# Mutating a minibinder against a YdeI/OmpD-associated protein

The target is an Alphaproteobacteria protein annotated as Bacteriocin-protection, YdeI or OmpD-Associated, or possibly one domain of it.

Target sequence: MTDPQETARSFADAAALHEWLAANHASADELWIRIYKKASGQPSVDWNDCVRACLAWGWIDGLKRSAGDASWFQRITPRRGRSNWSARNVVIAKELMAAGAMQPAGIAQANQARKGGRWRD

Starting binder sequence: MSKRQSRLLDFLIDVAQGTESPEALRAFLRDASPRDRRFVRERLEEAARFGTPEAKRRLQALLESQ

A model of the two together, with the target as the first chain:
């Protein structure tokens, strides 16, 4: 696990985060995202953007770290094969499927969860 | 999420994957509540931004029947 103070990246919007995941989801082991709070005035992804982008690409949000008054750090990682799916994540994954926004890697993770009984309709 | 919203999501998934027709979606929307229409619009907006090429193509066919 890297130090977010040295490695974190910021994304102005959800599209920028999706582009990083498109290029890196299969080869990277982690990403620390600096998320700016709305009061900071900095264009930034929010937590919901991160969750949706992660699910689309077979990744998951995990650890969080404080980064002062203006921002915080969200760690994202590839899903491990036996991770549990929360009811919220199942709903979001279905919304992404309904939009056709679920990428092959995300579909693979959702299918594995269904086969393993970790998916709650 | 309600049973109605769950069925709506499953229906939209079928449309997005090509196992249900765009015409069936249009028929549903003619009598849909404002809440259901907003829910569908949100999915279409997400499809326009982040949909796969196949999903965008199906969405385009739906819009062209307007």
């Amino acid at each position: 696990m890297t130090d977010p103070q040295e490695t974190a990246r910021s994304f102005a919007d959800a599209a920028a985060l999706h582009e990083w995941l498109a290029a890196n989801h299969a080869s990277a082991d982690e990403l620390w995202i600096r998320i700016y709070k709305k009061a900071s005035g900095q264009p930034s992804v929010d937590w919901n953007d991160c969750v949706r982008a992660c699910l689309a690409w077979g990744w998951i949000d995990g650890l969080k770290r404080s980064a002062g008054d203006a921002s915080w750090f969200q760690r994202i990682t590839p899903r491990r094969g036996r991770s549990n799916w929360s009811a919220r994540n199942v709903v979001i994954a279905k919304e992404l499927m309904a939009a056709g926004a679920m990428q092959p890697a995300g579909i693979a993770q959702a299918n594995q969860a269904r086969k393993g009984g970790r998916w709650r309709d | 999420m309600s049973k109605r919203q769950s069925r709506l999501l499953d229906f939209l998934i079928d449309v997005a994957q090509g196992t249900e027709s765009p015409e069936a979606l249009r028929a549903f929307l003619r009598d849909a509540s404002p809440r259901d229409r907003r829910f569908v619009r949100e999915r279409l907006e997400e499809a326009a931004r982040f949909g796969t090429p196949e999903a965008k193509r199906r969405l385009q066919a739906l819009l062209e029947s307007q």

All structures and effects on binding described here are computational predictions, not measurements.

## Trial 1: D10→P and A47→L

Together, D10→P and A47→L are predicted to diminish binding sharply. In the starting binder, D10 forms a salt bridge with target K94 and A47 rests against target A99, but the variant cannot be placed reliably. Proline removes the charge and may distort helix 1, while leucine may be too large for the space alanine fills.

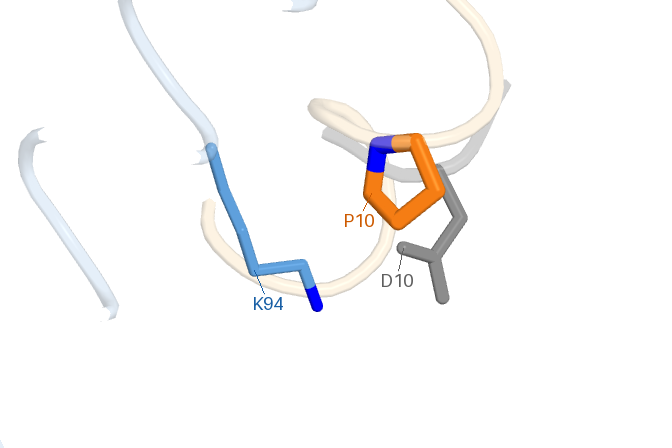
D10→P overlaid on the earlier pose near target K94, with the old side chain gray, the new one orange and the target blue. Only one of the repeated predictions is pictured each time, with dashes for its possible hydrogen bonds; the discussion ignores those that don't recur across predictions.

## Trial 2: E46→R and T52→H

The variant with E46→R and T52→H is expected to be a much weaker binder than the starting design, still the current lead. Binder E46 normally pairs with target R52, and binder T52 makes a backbone-to-backbone hydrogen bond with target G100. No dependable complex emerges. Histidine could in principle keep the backbone bond, so repulsion between the arginines is the likelier cause.

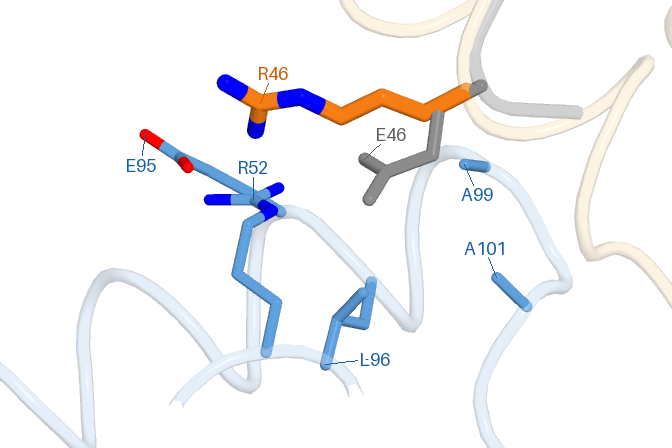
E46→R superimposed on the earlier pose, with target R52, E95 and A99.

## Trial 3: I13→L and E46→V

I13→L with E46→V is expected to reduce affinity greatly. In the current lead, I13 lies against target K94, M97 and A98. Leucine branches differently and may fit this patch less well, while valine cannot form the salt bridge to target R52. The variant's position is uncertain, and either mutation could be responsible.

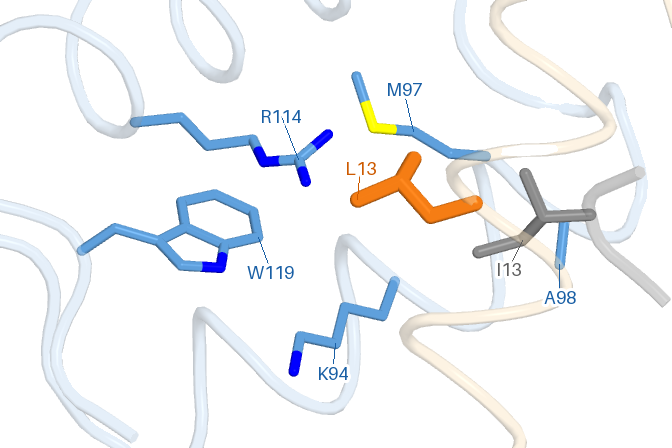
I13→L beside target K94, M97 and A98.

## Trial 4: D10→V and F50→N

Combining D10→V and F50→N is predicted to destabilize the complex. The binder adopts a different pose: V10 meets target A14 and A15, and N50 meets target M97. Previously, binder F50 covered those alanines and target H18. Losing both the aromatic ring and the salt bridge to target K94 plausibly leaves too little to hold the original arrangement.

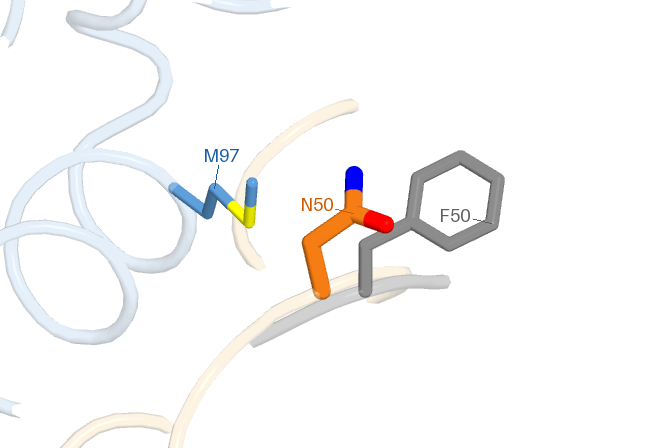
F50→N near target M97, with the old binder overlaid on the new pose.

## Trial 5: D10→E and F50→L

With D10→E and F50→L, the design is expected to be a far weaker binder, and it has no well-defined placement. Glutamate preserves the charge that pairs with target K94, although its reach is longer. Leucine remains hydrophobic but lacks a broad, flat face, which may matter against target A14, A15 and H18.

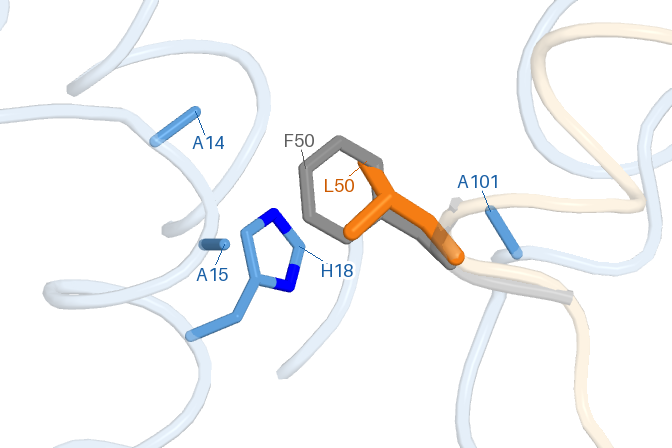
F50→L with target A14, A15, H18 and A101.

## Trial 6: R37→L

R37→L is predicted to boost binding, and the variant becomes the current lead. Neither side chain at this helix 3 position touches the target consistently, and binder A16 loses its contact with target A98. The contacts do not explain the gain, though an effect on the binder's own fold is possible.

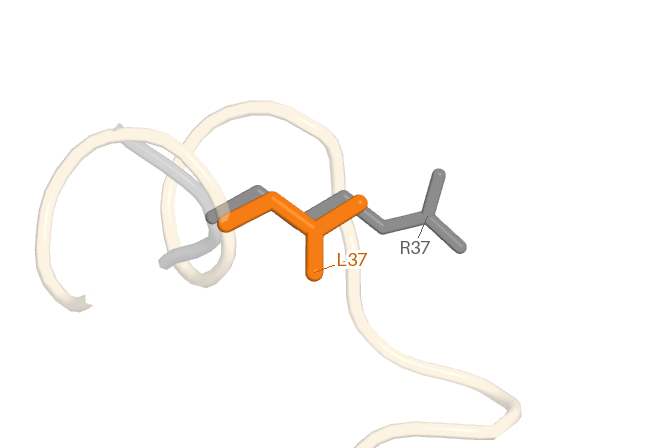
R37→L, with no target residue near enough to show.

## Trial 7: R49→H and G51→N

The pair R49→H and G51→N is predicted to destabilize the complex severely, leaving its geometry unresolved. In the current lead, R49 only grazes target A14 and A15, and G51 brushes target A99, G100 and A101. Both flank binder F50, so changing them may disturb how its ring is presented, particularly if the loop relies on glycine's flexibility.

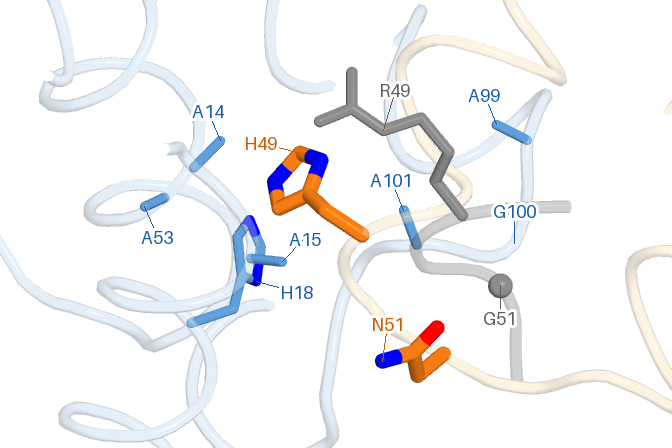
R49→H and G51→N overlaid on the earlier pose, near target A14, A15, H18 and G100.

## Trial 8: I13→F and G51→E

Introducing I13→F and G51→E is expected to reduce affinity substantially. No reliable arrangement is found for the variant. Phenylalanine may crowd the site that isoleucine occupies against target K94, M97 and A98, and glutamate adds bulk and charge where the binder's loop skirts target G100.

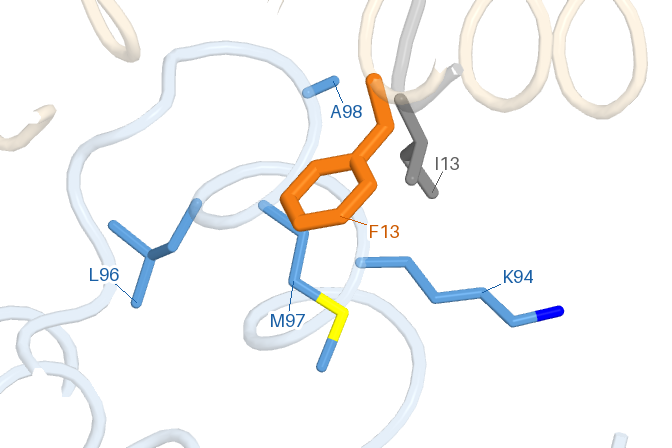
I13→F superimposed on the earlier pose, with target K94, M97 and A98.

## Trial 9: Q5→G and F39→M

Q5→G and F39→M are together expected to enhance affinity, and both join R37→L in the current lead. Neither position, in helices 1 and 3 respectively, makes a lasting contact with the target before or after. The interface offers no explanation, and the two contributions cannot be separated.

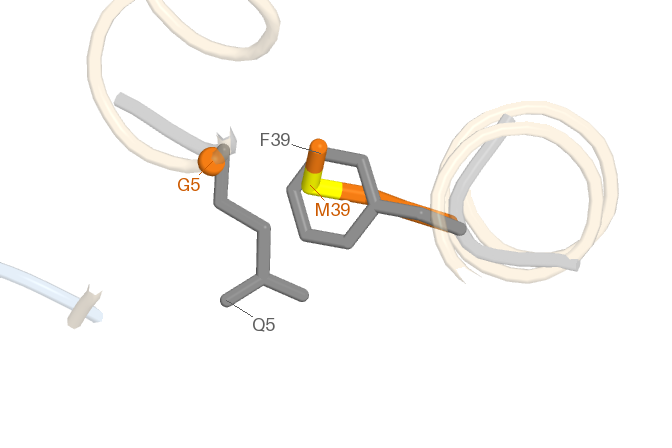
Q5→G and F39→M, with no target residue within drawing range.

## Trial 10: S65→G

S65→G is predicted to leave binding essentially unchanged and is not kept. The position lies in the binder's C-terminal tail, where neither serine nor glycine engages the target steadily, consistent with a neutral result.

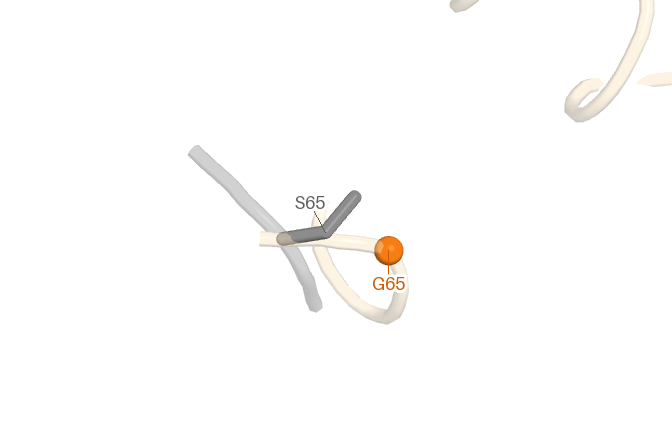
S65→G, with no target residue nearby.

## Trial 11: A55→V

With A55→V, expected affinity stays about the same, so the current lead retains alanine. Valine keeps this helix 4 position against target G100 and also reaches target A99, while binder F50 picks up target A101. However, binder L12 and L59 lose touch with target A98 and A99, respectively. The gains and losses may cancel.

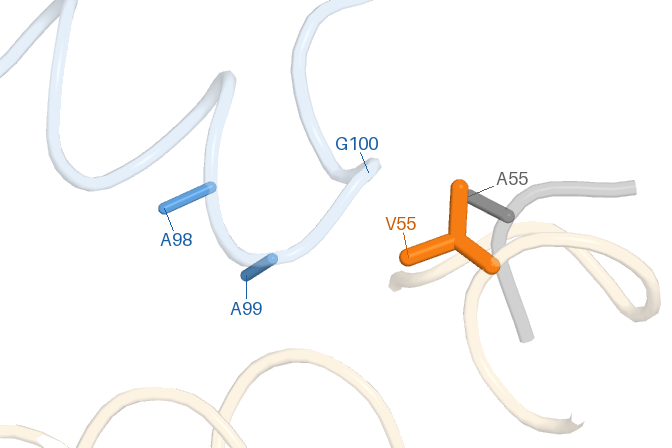
A55→V beside target A98, A99 and G100.

## Trial 12: E46→K and A47→E

E46→K plus A47→E is predicted to diminish binding greatly, with no trustworthy placement of the binder. Both original residues touch target A99. Lysine would put a positive charge opposite target R52, and glutamate would bring a charge into a small nonpolar contact. Like arginine and valine before it, lysine at binder position 46 forfeits the salt bridge, suggesting a shared cause.

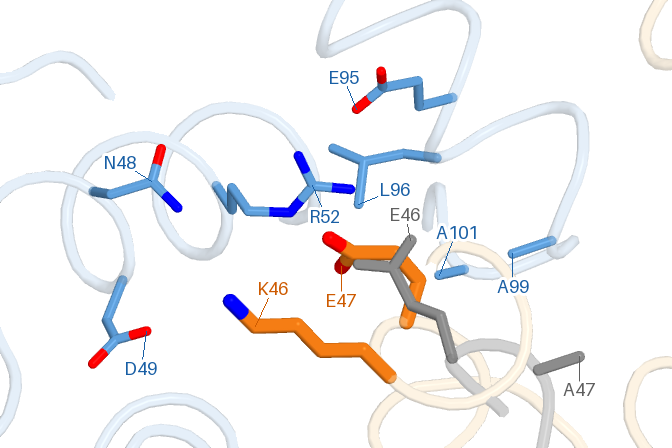
E46→K and A47→E overlaid on the earlier pose, near target R52, E95 and A99.

## Trial 13: L9→Q and D10→Y

L9→Q with D10→Y is predicted to stabilize the complex, and both mutations enter the current lead. Tyrosine replaces the salt bridge to target K94 with a hydrogen bond. Glutamine touches only target K94, whereas leucine also reached target E95 and A98.

Elsewhere, binder I13 loses contact with target K94, binder R43 gains contact with target A99, and binder F50 gains a backbone hydrogen bond to target Q103. The benefit may therefore come partly from better seating of helix 3, although neither mutation can be credited alone.

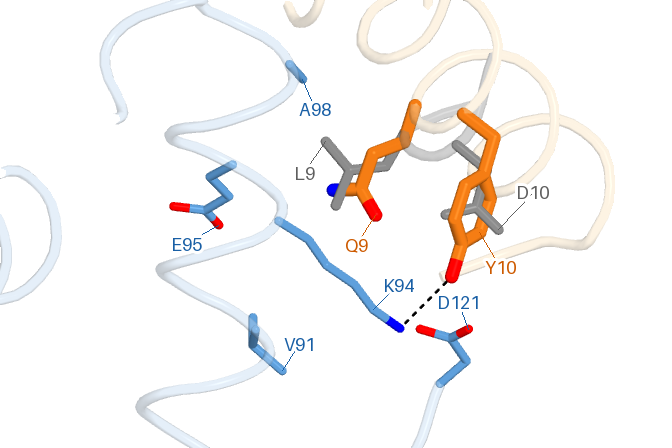
L9→Q and D10→Y with target V91, K94, E95, A98 and D121.

## Trial 14: F50→I and A55→R

The design carrying F50→I and A55→R is expected to be a much weaker binder, and how it would sit on the target is unclear. Branched isoleucine may not cover target A14, A15 and H18 as the ring does. Arginine may also be too long for the spot alanine occupies against target G100.

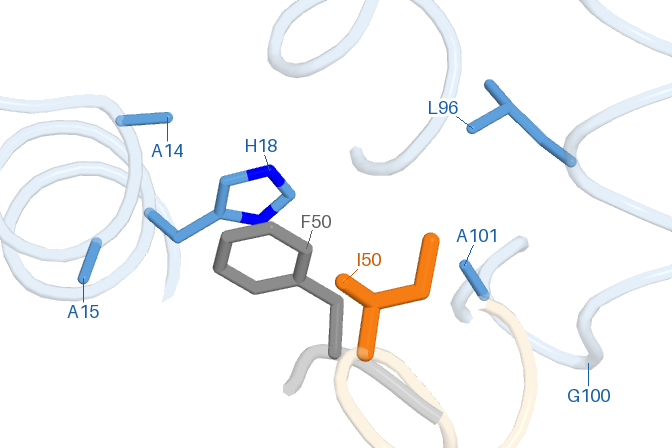
F50→I superimposed on the earlier pose, with target A14, A15 and H18.

## Trial 15: F50→M

On its own, F50→M is expected to reduce affinity sharply. In the current lead, F50 contacts target A14, A15, H18 and Q103, but with methionine no convincing complex is modelled. This trial isolates the position, and suggests that a flexible hydrophobic chain cannot replace the rigid ring.

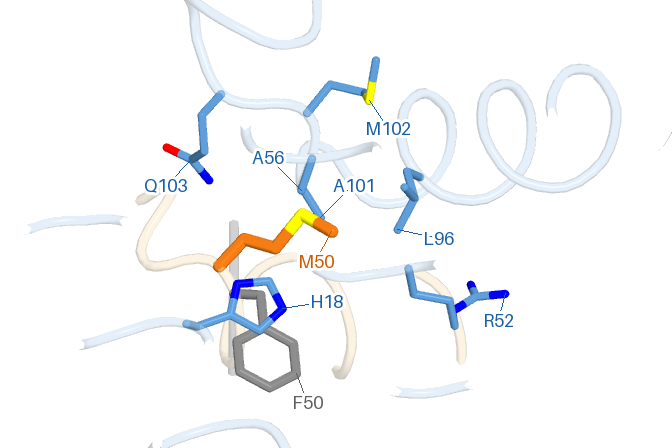
F50→M overlaid on the earlier pose, near target H18, A101 and Q103.

## Trial 16: F50→H and L59→F

F50→H and L59→F are jointly predicted to destabilize the complex greatly, and the binding mode becomes uncertain. Histidine is aromatic, but smaller and more polar than phenylalanine, so it may suit target A14 and A15 poorly. A ring at binder position 59 could also disrupt the fit that leucine makes against target A99.

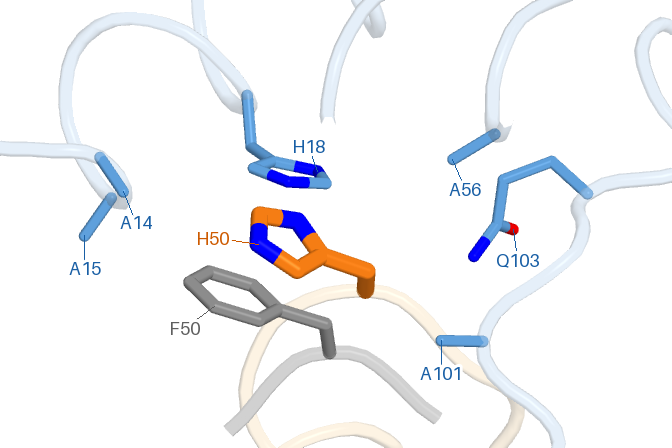
F50→H superimposed on the earlier pose, with target A14, A15, H18 and Q103.

## The final design

The best design comes from trial 13 and carries Q5→G, L9→Q, D10→Y, R37→L and F39→M. It is expected to be a much stronger binder than the starting design.

Final sequence: MSKRGSRLQYFLIDVAQGTESPEALRAFLRDASPRDLRMVRERLEEAARFGTPEAKRRLQALLESQ

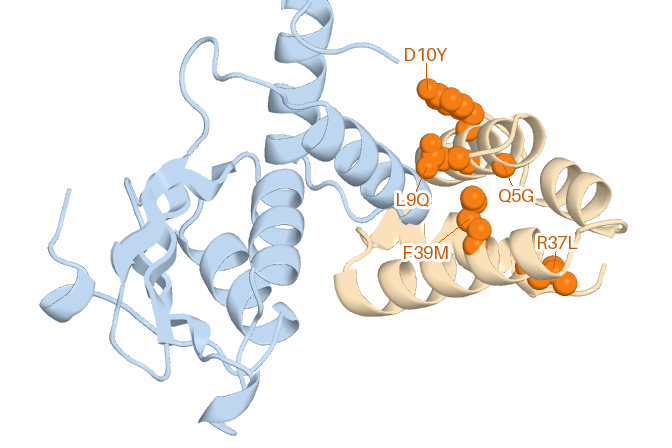
The final complex, with the target pale blue, the binder pale orange and the mutated side chains as orange spheres.

## What this target wants from a binder

The predictions favor phenylalanine at binder position 50, lying against target A14, A15 and H18. Every variant that replaces it fares worse, though only methionine is tested alone. They also favor glutamate at binder position 46, opposite target R52, on the evidence of paired mutations.

Around target M97 to G100, the favored designs use aliphatic side chains: binder L12, I13, A47, A55 and L59, with valine tolerated at 55. They retain binder G51 and the backbone bond from binder T52 to target G100. Target K94 does not require a salt bridge, since the binder pair Q9 and Y10 is preferred there.

The predictions argue against replacing binder F50 or removing the charge of binder E46. More tentatively, they discourage proline in helix 1 and added bulk at binder positions 13, 47, 51 and 59. Positions outside the interface also deserve attention, as R37→L and the pair Q5→G and F39→M improve predicted binding without any steady contact with the target.